# Shaping a nanobody against a helix-turn-helix protein

The target was a helix-turn-helix type 11 domain-containing protein from Enterococcus italicus. Its site comprised two helical stretches and neighboring loop residues. All structures and binding outcomes described here were computed, not measured.

Target sequence: MQELTIIEQSVLELIPRGGAVKRSASEIASLVGLERRDIQAVVNRLVKKGVPIVAKRDGRYIERGYYIATTEEERTKGLISLKRQQKDTEERIKLVEHADLKNWENNLKRAVSE

Starting nanobody: QVQLQESGGGLVQAGGSLRLSCAASGRTSSLLAMGWFRKAPGKEREFVAAISLISGSTYYADSVKGRFAFSRDNAKNTVYLQMNSLKPEDTAVYYCVASRYALYALTNEDYVHYWGQGTQVTVSS

Modelled complex:
């Protein structure tokens, strides 16, 4: 059994189960007496302990927030944004890795005034 | 406004037991946690125990863990602290506390929103 600290337990209790209701890091912080950045750190620790916390980060602000996935559909849907970010990061790494360190500047055309 | 009314304090021999009660009244719907602090003569007030009104989860100070048990009666809006294996160092005024913050905040008296009047617990040798 994974042990939870009192902070982790207090934050976990405030995260809705299922994707119908979501709770923002700011709202959770105001209910536990912590700062918003502390909640992000606690959520990361809870995920490392196996809690399937996902976030809706796109769309309207009121629709954003954390929830605990209760179905495979919710898990997949909740990970879409994070998987897109992972792919973008991987692509950027590959572009820098294969850049021509000696000649990159010579391969560029200057912007033309118009 | 929330009012907290403690009961169940008294005099007991070392090794004995007492059960403290705290009834909350007034605008209690905003409360997320209830708990107990104590003040012994010559010492600072210290956290004893807390219960989440969201989940019923309990948390205890190290000095009382395993000896004290916290519970609640949702129908009566009342919480209980069962104190077993009492020691002379448990002698204190015990205060029921409540907060609009979740469980973690009650470990720090600065986040307590409401205090009871206190009930005296005296443990004789």
């Amino acid at each position: 059994m994974q042990e939870l600290t009192i902070i982790e337990q207090s934050v976990l209790e405030l995260i809705p189960r299922g994707g119908a209701v979501k709770r923002s890091a700011s709202e959770i912080a105001s209910l536990v007496g912590l700062e918003r950045r502390d909640i992000q750190a606690v959520v990361n620790r809870l995920v490392k302990k196996g809690v399937p916390i996902v976030a809706k980060r796109d769309g309207r602000y009121i629709e954003r927030g954390y929830y605990i996935a209760t179905t495979e559909e919710e898990r997949t849907k909740g990970l879409i944004s994070l998987k897109r970010q992972q792919k973008d990061t991987e692509e950027r790494i590959k572009l820098v890795e294969h850049a021509d360190l000696k000649n990159w500047e010579n391969n560029l055309k200057r912007a033309v005034s118009e | 406004q929330v009012q907290l009314q403690e009961s169940g304090g008294g005099l007991v021999q070392a090794g004995g037991s007492l059960r403290l009660s705290c009834a909350a009244s007034g605008r209690t719907s905003s409360l997320l946690a209830m708990g107990w602090f104590r003040k012994a003569p010559g010492k600072e007030r210290e956290f004893v125990a807390a219960i989440s009104l969201i989940s019923g989860s309990t948390y205890y100070a190290d000095s009382v863990k395993g000896r004290f048990a916290f519970s609640r009666d949702n129908a009566k809006n009342t919480v209980y602290l069962q104190m077993n294996s009492l020691k002379p160092e448990d002698t204190a005024v015990y205060y029921c506390v409540a907060s609009r913050y979740a469980l973690y905040a009650l470990t720090n008296e600065d986040y307590v929103h409401y205090w009871g009047q206190g009930t005296q617990v005296t443990v004789s040798s």

Numbering runs sequentially along each chain, not by an antibody scheme. In the binder's CDR2 loop, S52 and S55 hydrogen-bonded to target E13. Its CDR3 loop reached from target I6, I7 and S10 across to target residues 30 to 34. Each candidate was made from the best design so far, called the template.

## CDR2, CDR3 and the target's first helix

The first candidate swapped I to L at position 54 and S to D at position 55. Both original residues lay against target E13. After these swaps, predicted affinity was lower. No reliable pose emerged, but aspartate beside a glutamate may have caused repulsion.

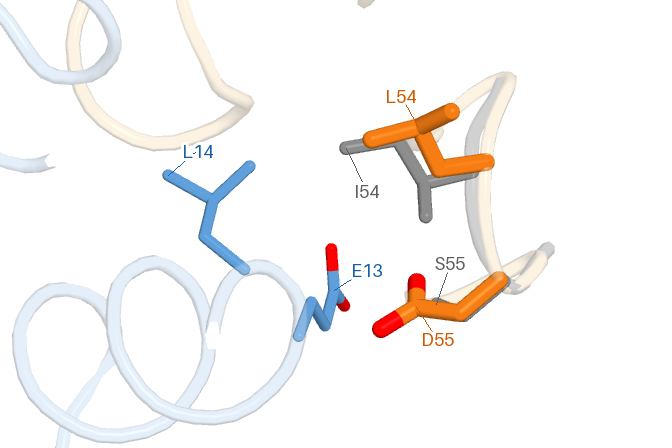
I to L at position 54 and S to D at position 55 are overlaid on the template's pose, with old side chains gray, new ones orange, and target E13 and L14 blue. Each close-up shows one of several predicted models, with close polar atoms joined by dashes; the text counts only contacts that most of the models share.

The next candidate paired S to D at position 55 with L to E at position 103, where leucine had touched target I6. With both in place, the binder was predicted to hold more loosely, and its placement was uncertain. Extra negative charge plausibly suited neither acidic target E13 nor nonpolar target I6.

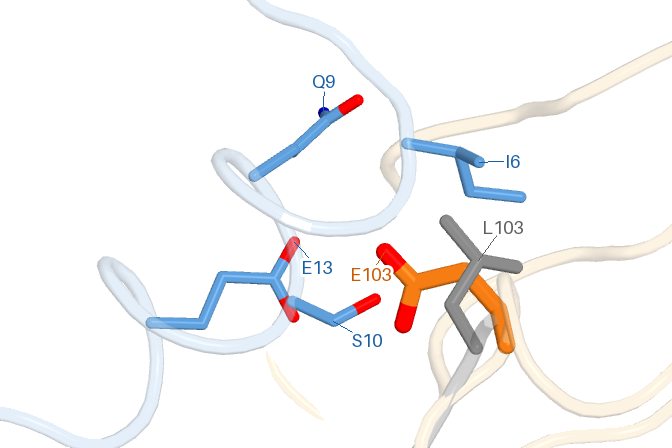
L to E at position 103 is overlaid on the template's pose beside target I6, Q9, S10 and E13.

Another candidate combined S to D at position 55 with Y to I at position 59, whose ring had rested on target I6. As modeled, the pair appeared to impair binding and gave no dependable pose. Aspartate was the common suspect so far, although it was never tested alone.

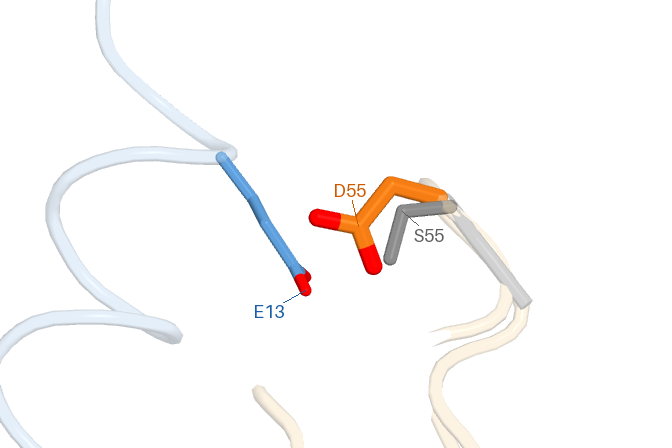
S to D at position 55 is overlaid on the template's pose near target E13.

Binder Y104 touched target I6, I7 and L34, and its backbone hydrogen-bonded to target S10. Swapping Y to T at position 104 yielded a binder expected to grip less firmly than the template. Its contacts were unresolved, but threonine, which branches close to the backbone, may have fitted poorly.

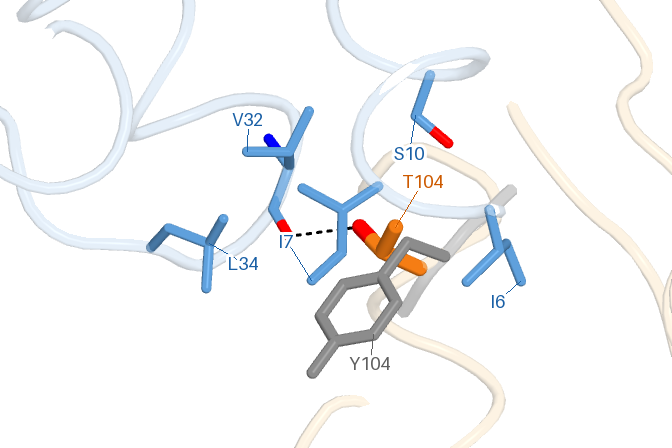
Y to T at position 104 is shown with target I6, I7, S10, V32 and L34.

A lone swap, Y to V at position 59, replaced the ring on target I6. On this prediction, binding would be weaker. No trustworthy pose was found, and valine perhaps covered that isoleucine less well in this template.

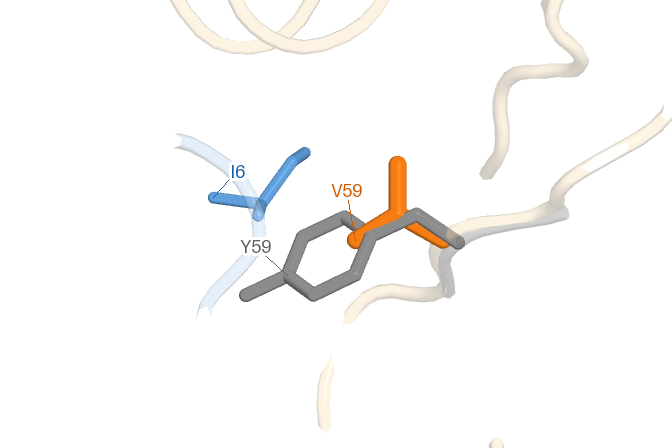
Y to V at position 59 is overlaid on the template's pose next to target I6.

## CDR3 and target residues 30 to 34

Next came Y to F at position 101 with A to L at position 102. Binder Y101 had touched target S30, L31 and G33, while binder A102 met target V32 and shared a backbone hydrogen bond with target L31. If these swaps went ahead, the template was predicted to remain the better binder. Without a credible pose, the effects of the lost hydroxyl and the added leucine could not be separated.

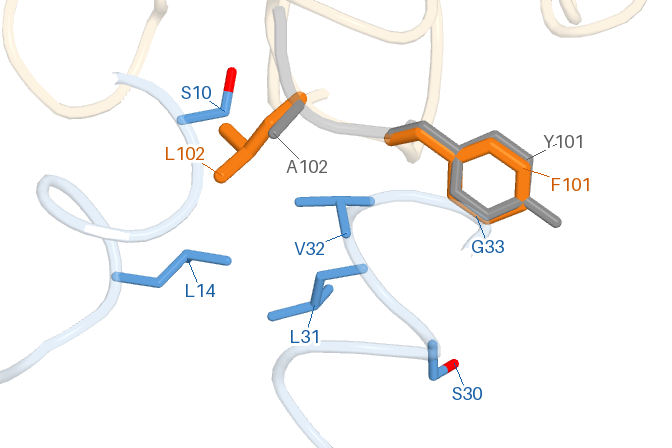
Y to F at position 101 and A to L at position 102 appear with target S10, L14, S30, L31, V32 and G33.

Swapping Y to K at position 111 altered a residue that only grazed target G33. After the swap, computed affinity was higher, and this candidate replaced the starting design as the template. Lysine also merely grazed that glycine, so the contacts did not explain the gain.

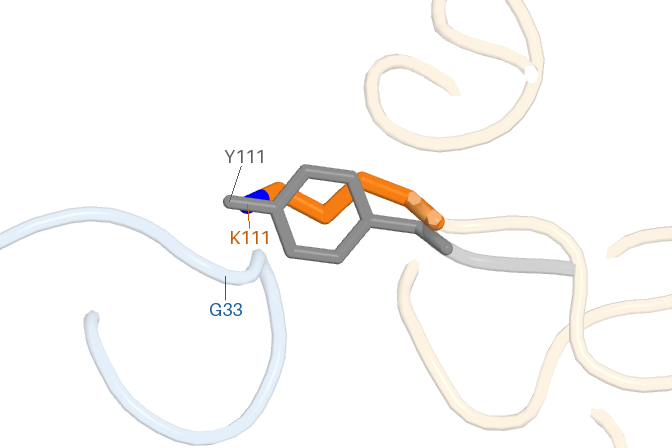
Y to K at position 111 is shown beside target G33.

Swapping A to G at position 102 removed the methyl group from a residue lying against target V32. Once glycine was in place, the binder was expected to bind more loosely. The pose was uncertain, but lost packing and a more flexible loop were both plausible causes.

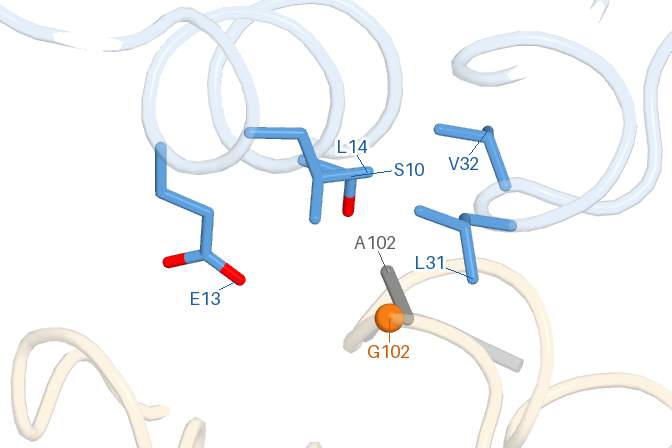
A to G at position 102 appears with target S10, E13, L14, L31 and V32.

## Around target E13 and L31

The following candidate swapped S to Y at position 55 and Y to V at position 59, replacing a hydrogen-bond partner of target E13 and the ring on target I6. In the model, this appeared to impair binding severely, leaving no reliable pose. The valine had already fared poorly alone, so the new tyrosine could not simply be blamed.

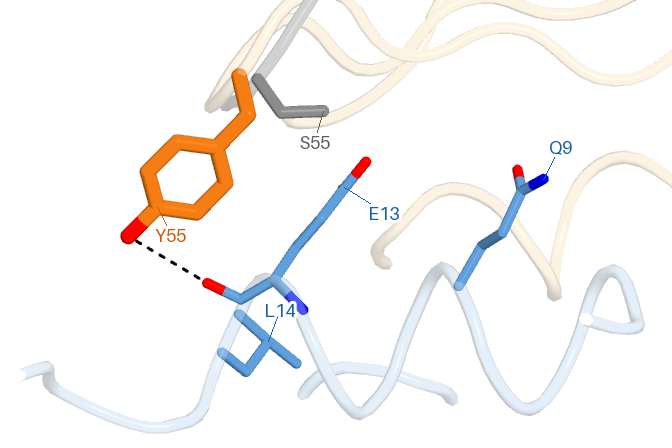
S to Y at position 55 is shown with target Q9, E13 and L14.

Then came Y to R at position 101 with A to Y at position 102, where the old residues together contacted target L31, V32 and G33. These yielded a binder predicted to grip about as firmly as the template, which was retained.

Binder R101 touched target G33 and hydrogen-bonded to the backbone of target S30. Binder Y102 kept the backbone bond to target L31, lay across target S10, E13 and L14, and hydrogen-bonded to that glutamate. Meanwhile, binder S57 switched from target Q9 to E13, which lost its contacts with binder S52 and I54. Gains and losses may have canceled.

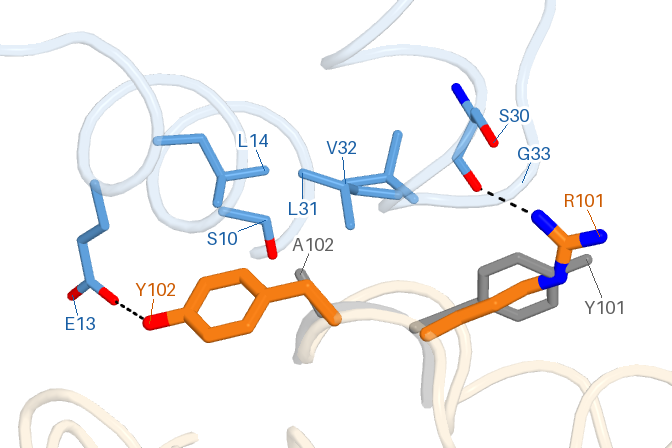
Y to R at position 101 and A to Y at position 102 appear with target S10, E13, L14, S30, L31, V32 and G33.

Swapping K to S at position 111 shortened the side chain that brushed target G33. By this prediction, binding would be little different, and the template kept lysine. Serine made no lasting contact, suggesting that positive charge here was not essential at this stage.

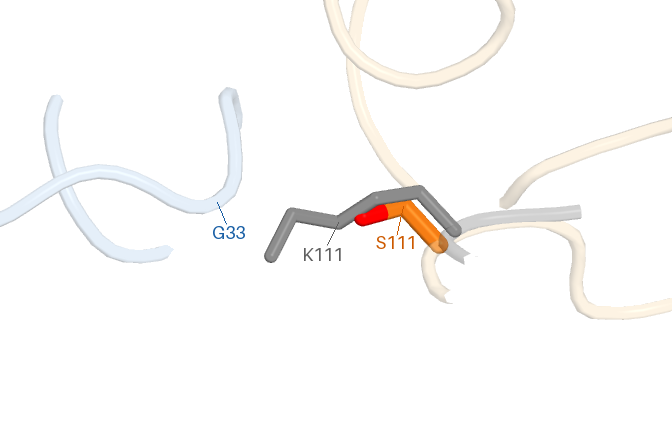
K to S at position 111 is shown near target G33.

Another candidate swapped L to T at position 31 and Y to R at position 101. The binder's own L31, in CDR1, had no regular partner, whereas its Y101 touched target L31, V32 and G33. With these swaps, the template would be roughly matched in predicted binding, so it stayed. Threonine likewise found no partner, and arginine lay against target L31 and G33, apparently an adequate substitute for the ring.

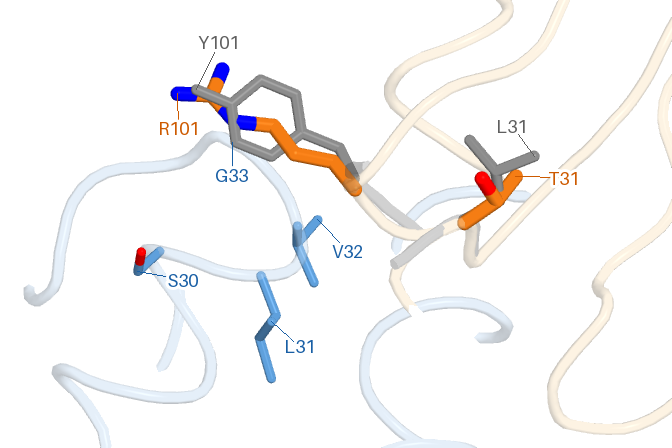
L to T at position 31 and Y to R at position 101 appear with target S30, L31, V32 and G33.

Next, S to Y at position 55 joined A to Y at position 102. The serine had bonded to target E13, and the alanine had contacted target L31 and V32. After these swaps, predicted affinity was far higher, and both entered the template.

Binder Y55 rested on target E13. Binder Y102 hydrogen-bonded to that glutamate, covered target S10 and L14, and preserved the bond to target L31. Binder S52 and I54 again left target E13 as binder S57 moved onto it, while target Q9 gained the backbone of binder T58 and a contact with binder L103. Neither tyrosine had brought a gain in its earlier pairing, so the two may have cooperated around the glutamate.

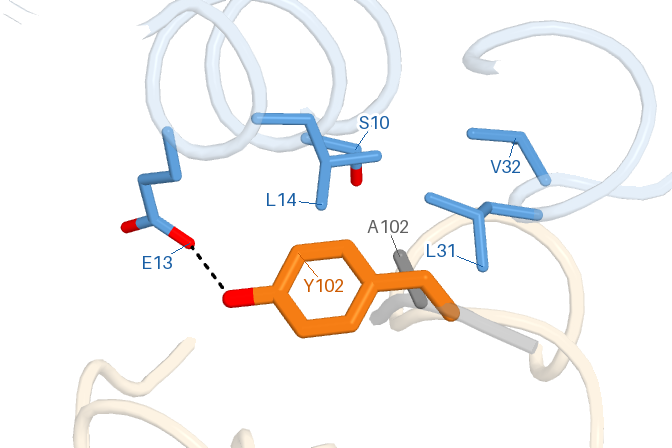
A to Y at position 102 is shown with target S10, E13, L14, L31 and V32.

## From target I6 to the G33 loop

Swapping Y to N at position 104 replaced a ring touching target I6, I7, V32 and L34. With asparagine installed, the binder was predicted to bind much as before, and the template kept tyrosine. Asparagine lost target L34 but retained the other contacts and hydrogen-bonded to the backbone of target V32. That bond perhaps compensated for the ring in a way threonine had not in the earlier template.

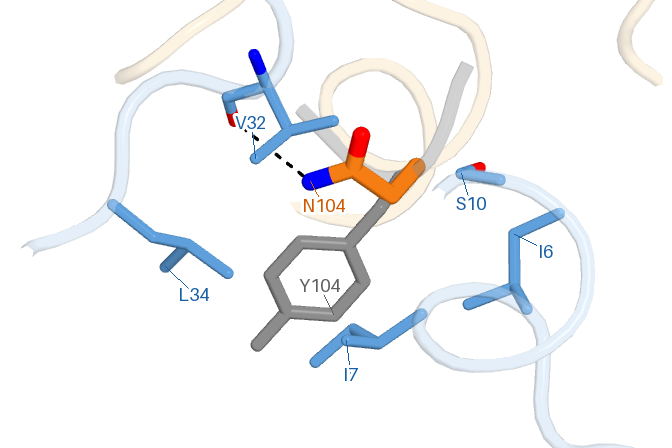
Y to N at position 104 appears with target I6, I7, S10, V32 and L34.

The next candidate swapped Y to H at position 102 and Y to F at position 104, changing the rings on target S10 and L14 and on the patch around target I7. As modeled, the pair appeared to impair binding greatly. Yet histidine kept its predecessor's contacts, including the bond to target E13, and phenylalanine lost only target V32. The contacts did not account for so large a drop, and neither swap was isolated.

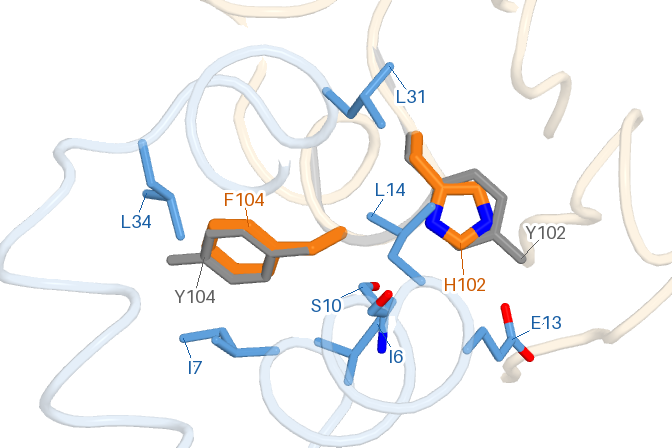
Y to H at position 102 and Y to F at position 104 appear with target I6, I7, S10, E13, L14, L31 and L34.

Then T to S at position 58 accompanied Y to V at position 59. The threonine's backbone had bonded to target Q9, and the tyrosine had leaned on target I6. The swaps yielded a binder computed to grip more firmly, and it became the template.

Both contacts survived, while binder L103 left target I6 and Q9. Because the same valine had been unfavorable earlier, its effect probably depended on the neighboring serine or the rearranged CDR2 contacts. A rejected swap can deserve another look once its surroundings change.

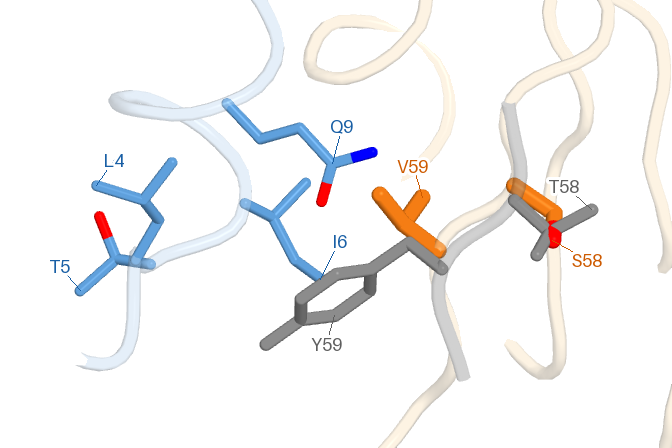
T to S at position 58 and Y to V at position 59 are shown with target L4, T5, I6 and Q9.

Another candidate combined L to R at position 103 with K to Y at position 111. The leucine touched target S10, and the lysine by now lay against target G33 and hydrogen-bonded to its backbone. On this prediction, binding would be far weaker. No dependable pose emerged, but crowding a charge into the interface or losing the lysine's bond could have contributed.

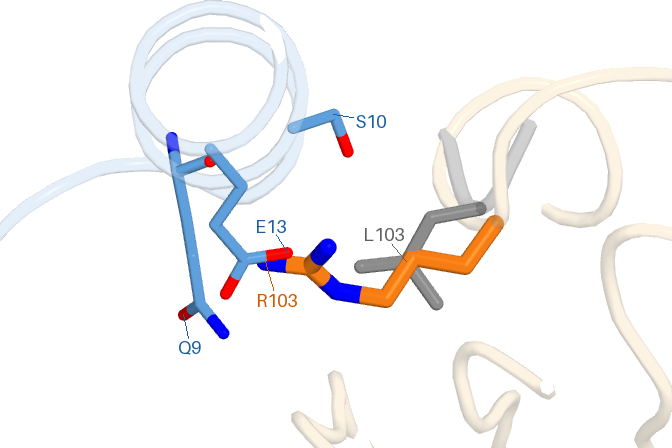
L to R at position 103 is overlaid on the template's pose beside target Q9, S10 and E13.

Swapping Y to S at position 55 and Y to L at position 104 removed one ring from target E13 and another from target I6, I7, V32 and L34. If both went ahead, the template was expected to be much the better binder. The candidate could not be placed reliably, and reduced packing at two separate spots was a possible cause.

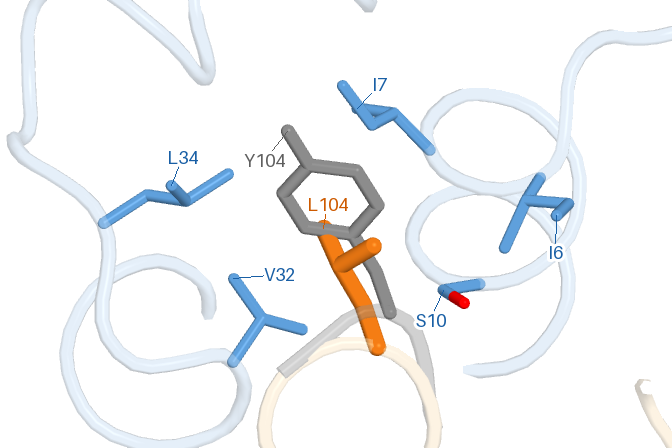
Y to L at position 104 appears with target I6, I7, S10, V32 and L34.

Swapping K to N at position 111 changed only the residue bonded to target G33. Afterward, predicted affinity was lower, so lysine stayed. Asparagine made no persistent contact, binder L103 lost target S10, and binder Y104 lost target V32, although binder Y101 gained target L31. Lysine's reach probably mattered more now than when serine was tolerated, before the hydrogen bond had formed.

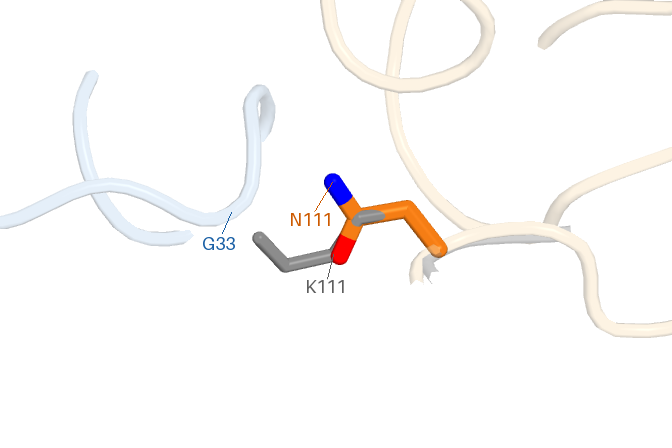
K to N at position 111 is shown beside target G33.

## The whole interface

The best design overall: QVQLQESGGGLVQAGGSLRLSCAASGRTSSLLAMGWFRKAPGKEREFVAAISLIYGSSVYADSVKGRFAFSRDNAKNTVYLQMNSLKPEDTAVYYCVASRYYLYALTNEDKVHYWGQGTQVTVSS

It carried Y55, S58, V59, Y102 and K111 as its new residues and was predicted to bind far better than the start. Its modeled interface, which also included a salt bridge from binder framework K65 to target E3, was of moderate confidence.

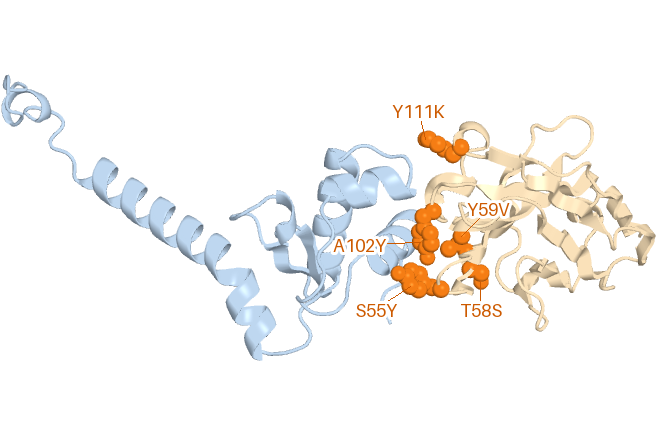
The final complex shows the target in pale blue and the binder in pale orange, with side chains that differ from the start as orange spheres.

The predictions favored surrounding target E13 with uncharged partners: tyrosines together at binder positions 55 and 102, supported by binder S57. Backbone hydrogen bonds tied binder positions 58, 102 and 104 to target Q9, L31 and S10, respectively. Near target I6, they favored tyrosine or asparagine at binder position 104 and a hydrophobic side chain at 59, with valine succeeding only alongside S58 and the two new tyrosines. They also favored keeping leucine at 103 and a long lysine at 111 to reach target G33, while position 101 accepted tyrosine or arginine.

The predictions argued against glycine at binder position 102, threonine at 104 and asparagine at 111. On the less certain evidence of paired swaps, they also discouraged aspartate at 55, either charge at 103, leucine or histidine at 102, and leucine or phenylalanine at 104.